User: The target is a nucleotidyltransferase domain-containing protein from Paenibacillus.

Target sequence: MSIEESIIRQLSSHTYFNCEKLFIRGSYAFNLQNQYSDFDILVVSDDFIDLDIVTRKRILLKSLGENVEIKVDAICLSQKEYSYIFKISTDDSLNELKEVSL

Starting nanobody: QVQLVESGGGSVQAGGSLRLSCAASGSTSRIRITGWYRQAPGKQRELVAAILRRGLITYADFVKGRFTISRDNAKNTVYLQMNSLKPEDTAVYYCKALARSPYDPTEYYRYWGQGTQVTVSS

Predicted structure:
């Protein structure tokens, strides 16, 4: 099972939080990864409203479990935060996201 | 209107216990009590414990197993059991709730309780 498939399976269960959107970023989004690449993701959930960055990441990592063997680097946003970033972002930053069907 | 009513605060000696309660009153069908925050004098309000929509519980690192958050859905009440209290736990404790706006599905109304003082003497 690929790292992408494993993450999709774990987040699609909604066991720990409602993962509303998932994007892959960085080298994995464009098949440029090597054995040292972090797995970069962007996760959207309204469960993150008014939680700080550390708490959001703790929730996400708990949802991914301790079986994830590579380093996952995550940006965790509420839906409103995601919409704001999307509104102000340049085309270049948006073109670097690969949305994953959940 | 929705109101959050906190109770159970007070003064206790270090090592003691308190149980805080937060009850939602009013039209509560869309409101979710999300957890507890605290604010000590001269400090910013900080998360203590949260319950997510699916029931996952998360605690701030400083809790270190001493506090337990729980929910009684029948009473629409959330509790914070605080054990092994330390002087640094002295603060005003607030419960918080969210309600999805009926006018904009991307918006939430935020509700805070009035706060309950917890004082832990050495």

Reply: All structures and binding changes here are computed from predicted interfaces, not measured.

User: What does glycine in place of the binder's Leu56 do?

Reply: Computed binding goes up, making this the running best. In CDR2, leucine rests against target Tyr16, Ile59 and Lys62; glycine instead forms a backbone-to-backbone hydrogen bond with Tyr16, perhaps because the loop can approach more closely. Binder Arg32 gains contacts with target Glu20 and Asp46, and binder Ile33 with target Asp47, while binder Tyr37, Leu47 and Arg53 give up some contact.

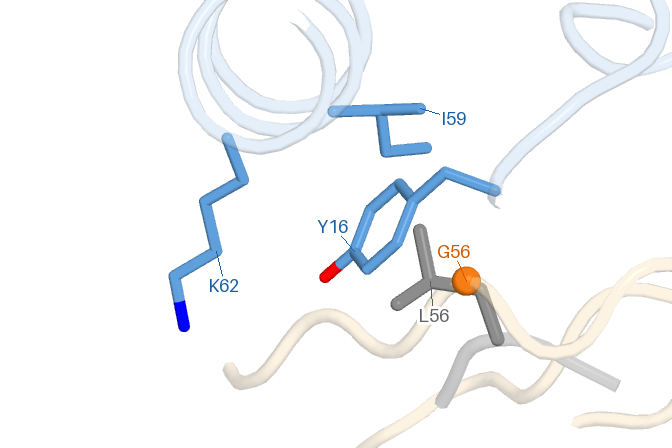
Glycine in place of Leu56, old side chain gray and replacement orange, with target Tyr16, Ile59 and Lys62 in blue. Only one of the repeated predictions is pictured each time, with dashes for its possible hydrogen bonds; the text follows the consensus of the predictions, so the two can differ.

User: And serine in place of the neighbouring Gly55?

Reply: The modelled interaction gets much weaker. Glycine only grazes target Tyr16, yet the serine variant has no reliable placement on the target. This CDR2 position may need a backbone shape that glycine adopts more easily.

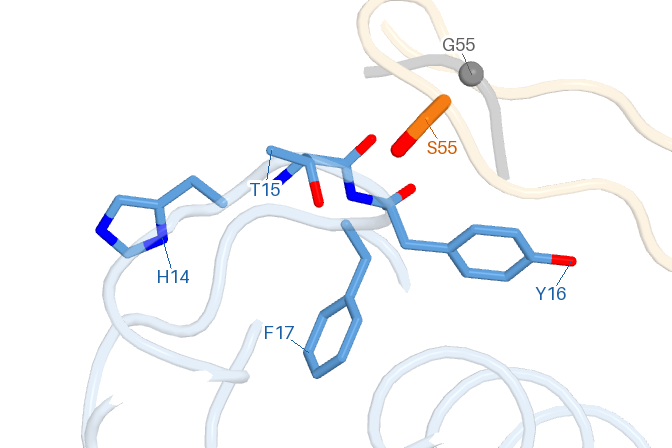
Serine in place of Gly55, near target His14 through Phe17.

User: What about valine in place of Arg32, in CDR1?

Reply: This is predicted to weaken binding greatly. Arginine forms salt bridges with target Glu20 and Asp47 and lies against Asp46. Valine probably lacks both the reach and the charge for that acidic patch.

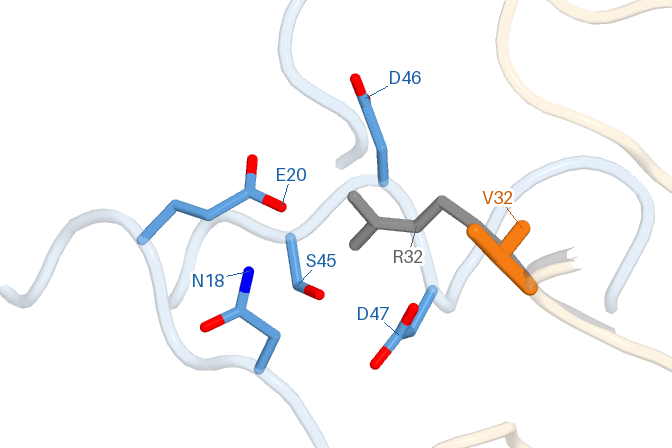
Valine in place of Arg32, with target Glu20, Asp46 and Asp47.

User: How does lysine in place of Arg110, in CDR3, fare?

Reply: Computed binding goes down sharply. Arginine makes a salt bridge with target Asp50, and no dependable complex emerges with lysine. Both are positive, so arginine's longer reach or broad, flat tip may matter.

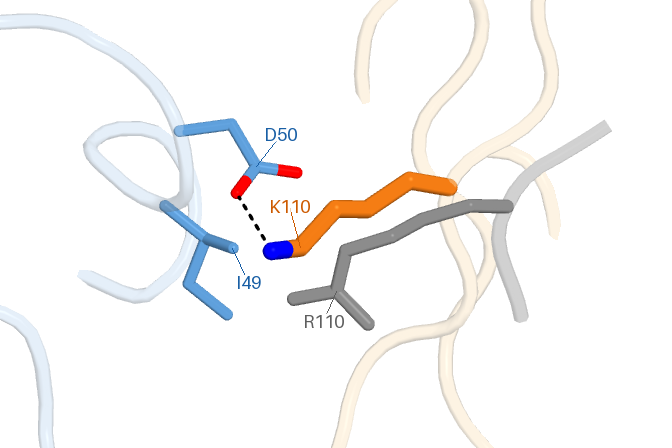
Lysine in place of Arg110, beside target Ile49 and Asp50.

User: Suppose the binder has glycine in place of Arg54 and glutamine in place of Arg100?

Reply: The modelled interaction becomes far weaker. In CDR2, Arg54 lies against target His14, Phe17 and Asn18, whereas CDR3's Arg100 just brushes target Asp46. Lost packing at 54 is a plausible cause, though the trial cannot separate the replacements.

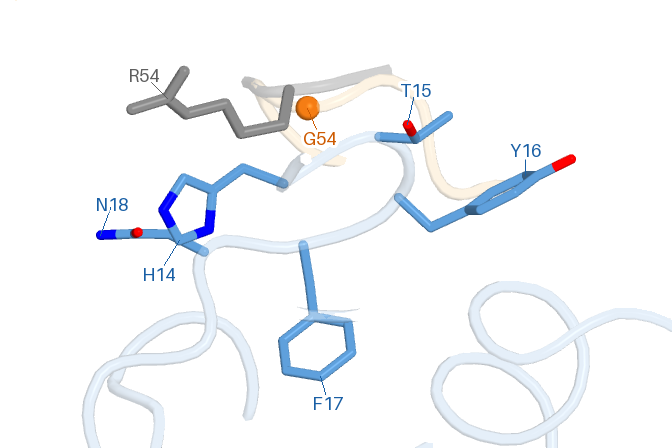
Glycine in place of Arg54, with target His14, Phe17 and Asn18.

User: What of tyrosine in place of binder Arg32, methionine in place of Thr58 and phenylalanine in place of Tyr108?

Reply: Together they are predicted to weaken binding severely. Tyrosine cannot keep Arg32's salt bridges, and phenylalanine lacks the hydroxyl that probably makes Tyr108's hydrogen bond from CDR3 to target Asp46. Methionine also adds length where CDR2's Thr58 meets target Thr55 and Ile59. Any of these could contribute.

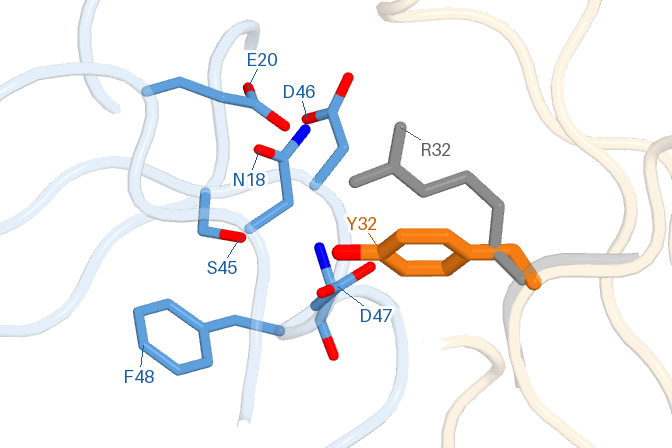
Tyrosine in place of Arg32, near target Glu20, Asp46 and Asp47.

User: And phenylalanine in place of binder Gly56, glutamate in place of Tyr59 and tyrosine in place of Glu107?

Reply: Computed binding drops a long way. In the running best, Gly56 and Tyr59 make backbone hydrogen bonds from CDR2 to target Tyr16 and Arg58 respectively, and CDR3's Glu107 pairs with target Lys80. Added bulk or altered charge might be responsible, but the variant's placement is too uncertain to tell.

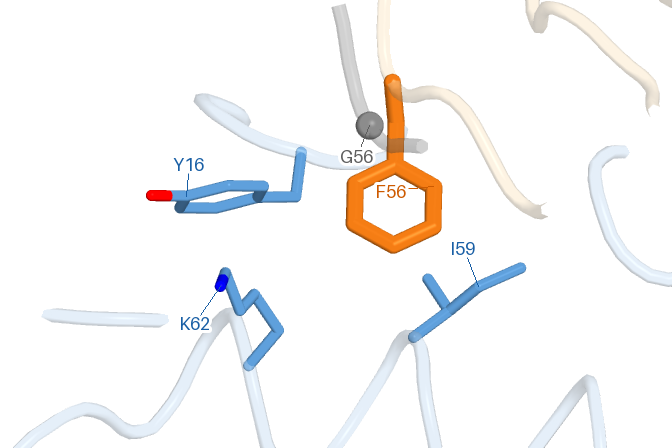
Phenylalanine in place of Gly56, with target Tyr16, Ile59 and Lys62.

User: What happens with arginine in place of Lys96, in the framework?

Reply: The modelled interaction weakens greatly. Lysine forms a salt bridge with target Asp50. Arginine could in principle do likewise, so the contacts do not explain the loss.

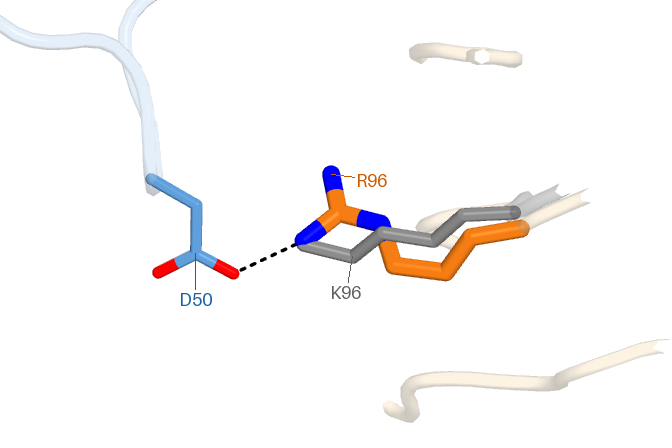
Arginine in place of Lys96, beside target Asp50.

User: How about isoleucine in place of binder Glu107?

Reply: Computed binding falls steeply. A hydrophobic side chain cannot reproduce glutamate's salt bridge to target Lys80, which suggests that this charge pair helps hold CDR3 on the target.

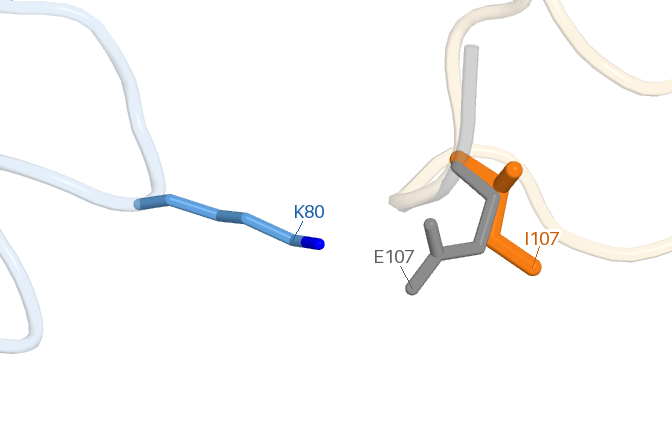
Isoleucine in place of Glu107, beside target Lys80.

User: And phenylalanine in place of binder Arg54?

Reply: It is predicted to weaken binding substantially. Arginine lies along target His14, Phe17 and Asn18, while phenylalanine yields no trustworthy arrangement. A rigid, neutral ring may suit this loop less than a flexible, positive chain.

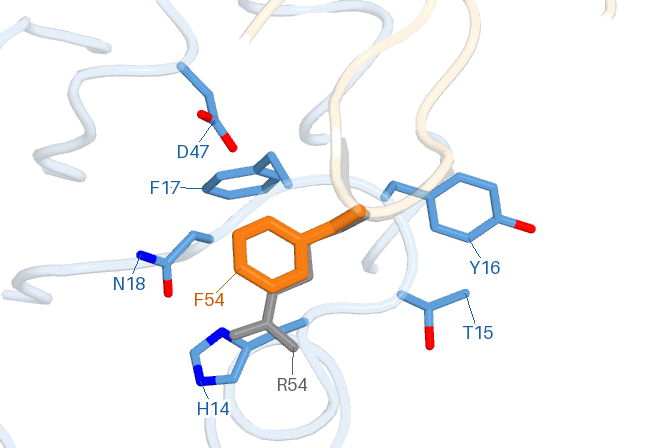
Phenylalanine in place of Arg54, near target His14, Phe17 and Asn18.

User: What comes of arginine in place of Ile33, in CDR1, together with arginine in place of Lys96?

Reply: The modelled interaction gets stronger, and both replacements join the running best. Isoleucine touches target Asp47; Arg33 instead hydrogen-bonds to the backbone of target Asp47 and Ile49 and rests against Leu51. Arg96 keeps the salt bridge to target Asp50. Since Arg96 alone fares poorly, the gain probably depends on Arg33, whose tip is well suited to backbone carbonyls.

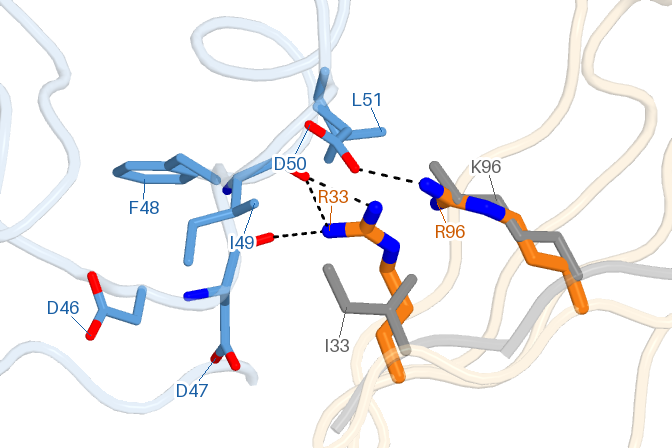
Arginine in place of both Ile33 and Lys96, with target Asp47, Ile49, Asp50 and Leu51.

User: What about isoleucine in place of binder Arg33, glycine in place of Arg54 and valine in place of Ala99?

Reply: Computed binding goes far down. The replacements remove the side chain that bonds to the backbone of target Asp47 and Ile49, and the one lying along target His14, Tyr16, Phe17 and Asn18. Ala99, in CDR3, has no lasting contact to lose. Their separate effects are unknown.

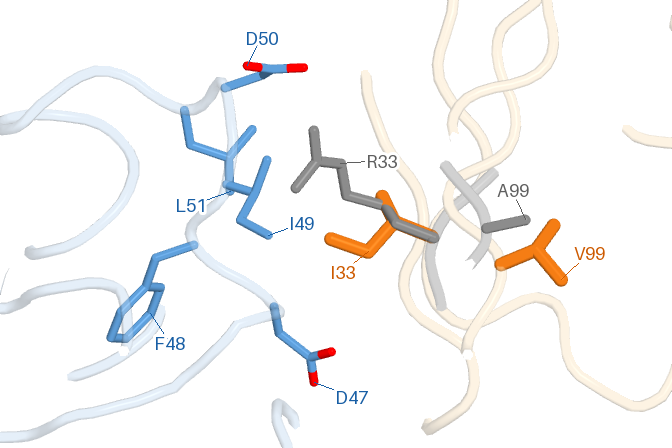
Isoleucine in place of Arg33 and valine in place of Ala99, with target Asp47 through Leu51.

User: And just lysine in place of binder Arg33?

Reply: The modelled interaction is much weaker. Lysine preserves the charge, but its single amino group probably cannot span the backbone of target Asp47 and Ile49 as arginine's forked tip does.

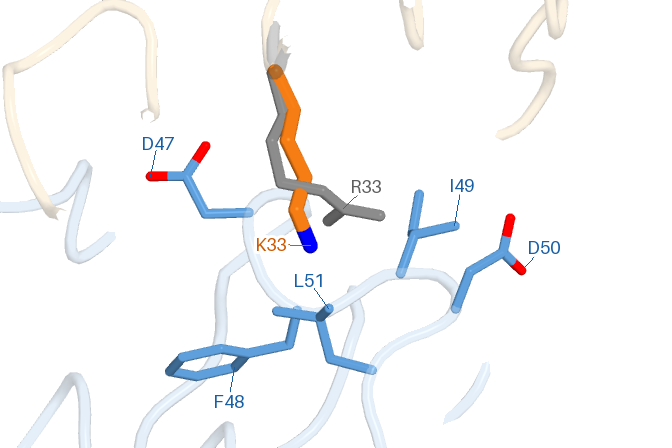
Lysine in place of Arg33, near target Asp47, Ile49 and Leu51.

User: In CDR2, what do glutamine in place of Gly56 and leucine in place of Ile57 do?

Reply: The pair is predicted to weaken binding sharply. Both existing residues hydrogen-bond through their backbones to target Tyr16. A side chain at 56 or different branching at 57 could disturb that close fit.

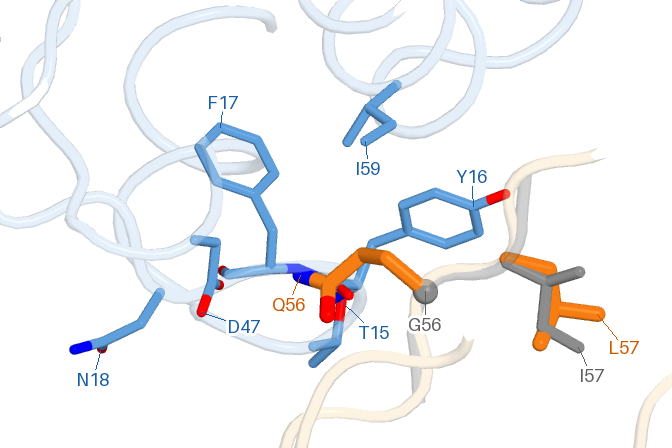
Glutamine in place of Gly56 and leucine in place of Ile57, with target Tyr16, Phe17 and Ile59.

User: Suppose the binder takes asparagine in place of Thr58, arginine in place of Tyr59 and lysine in place of Arg96?

Reply: Computed binding goes down heavily. Asparagine may fit target Thr55 and Ile59 less well than threonine, and the new arginine may be repelled by target Arg58, which the tyrosine only skims in the running best. Lys96 pairs with target Asp50 in earlier designs, so it seems a less likely cause, though none is isolated.

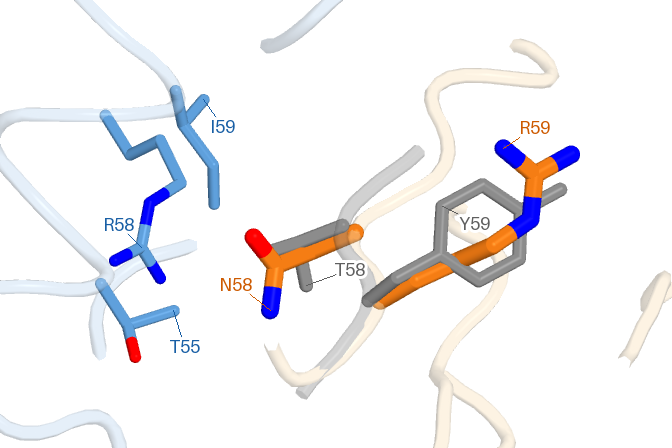
Asparagine in place of Thr58 and arginine in place of Tyr59, with target Thr55, Arg58 and Ile59.

User: What of asparagine in place of binder Arg33, valine in place of Ile57 and tryptophan in place of Thr58?

Reply: The modelled interaction gets far weaker. Asparagine is probably too short for Arg33's hydrogen bonds, valine might shift the backbone beside target Tyr16, and tryptophan could crowd target Thr55 and Ile59. Without a credible bound structure, these remain guesses.

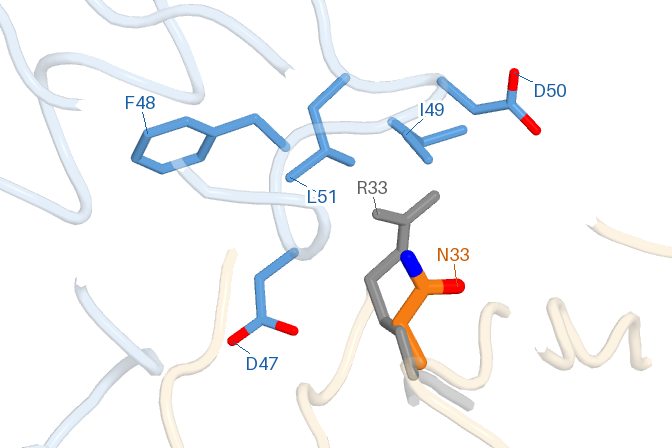
Asparagine in place of Arg33, near target Asp47, Ile49 and Leu51.

User: And lysine in place of each of binder Arg53, Arg54 and Arg96?

Reply: Computed binding goes up, and all three are kept. CDR2 position 53 has no persistent target contact before or after. Lys54 lies against target His14, Tyr16, Phe17 and Asn18 just as arginine does, and Lys96 retains the salt bridge to target Asp50. These contacts do not explain the gain, and no single replacement can take the credit.

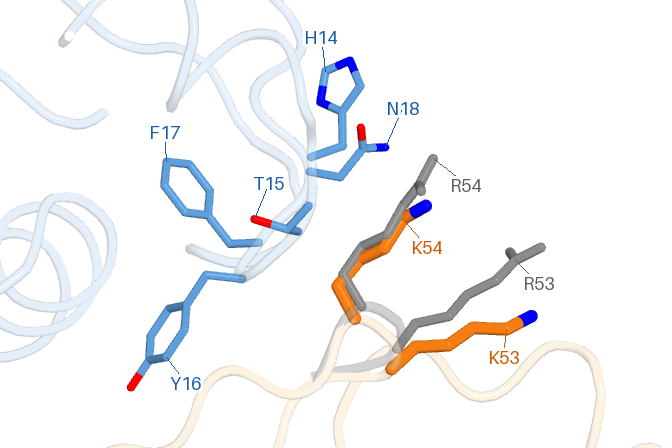
Lysine in place of both Arg53 and Arg54, with target His14 through Asn18.

User: Which design is best overall?

Reply: The one from that trial, with arginine in place of Ile33, lysine in place of both Arg53 and Arg54, and glycine in place of Leu56. Its predicted binding is far stronger than the starting nanobody's, with moderate confidence in the modelled interface.

Final nanobody: QVQLVESGGGSVQAGGSLRLSCAASGSTSRIRRTGWYRQAPGKQRELVAAILKKGGITYADFVKGRFTISRDNAKNTVYLQMNSLKPEDTAVYYCKALARSPYDPTEYYRYWGQGTQVTVSS

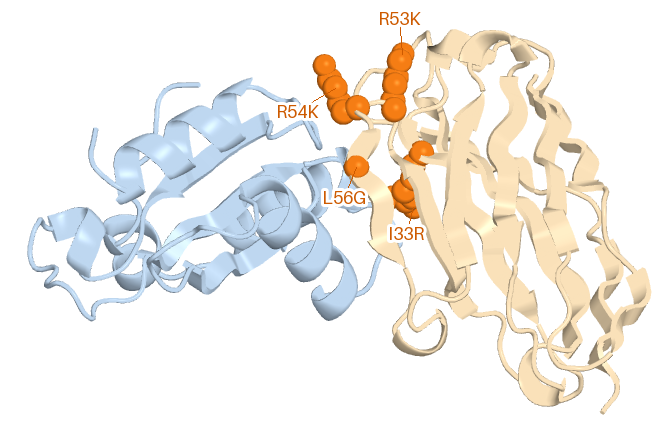
The whole final complex, target pale blue and binder pale orange, with side chains that differ from the start as orange spheres.

User: What does this target want from a binder?

Reply: The predictions favor positive side chains facing its acidic surface: binder Arg32 at target Glu20 and Asp47, and binder Lys96 and Arg110 at target Asp50. Binder Arg33 adds hydrogen bonds to the nearby target backbone. Charges run the other way where binder Asp61 and Glu107 meet target Arg58 and Lys80.

Around target Tyr16, they favor glycines at binder positions 55 and 56, backbone hydrogen bonds from 56 and 57, and a long, flexible, positive side chain at 54. Binder Leu52 and Thr58 cover target Ile59, and binder Leu98 and Tyr108 cover target Ile49, though none of these is varied alone.

The predictions argue against enlarging those glycines or removing the charge at binder positions 32, 54 or 107. They also warn against treating lysine and arginine as interchangeable: lysine is accommodated at 53 and 54, the choice at 96 depends on the accompanying replacements, and 33 and 110 favor arginine.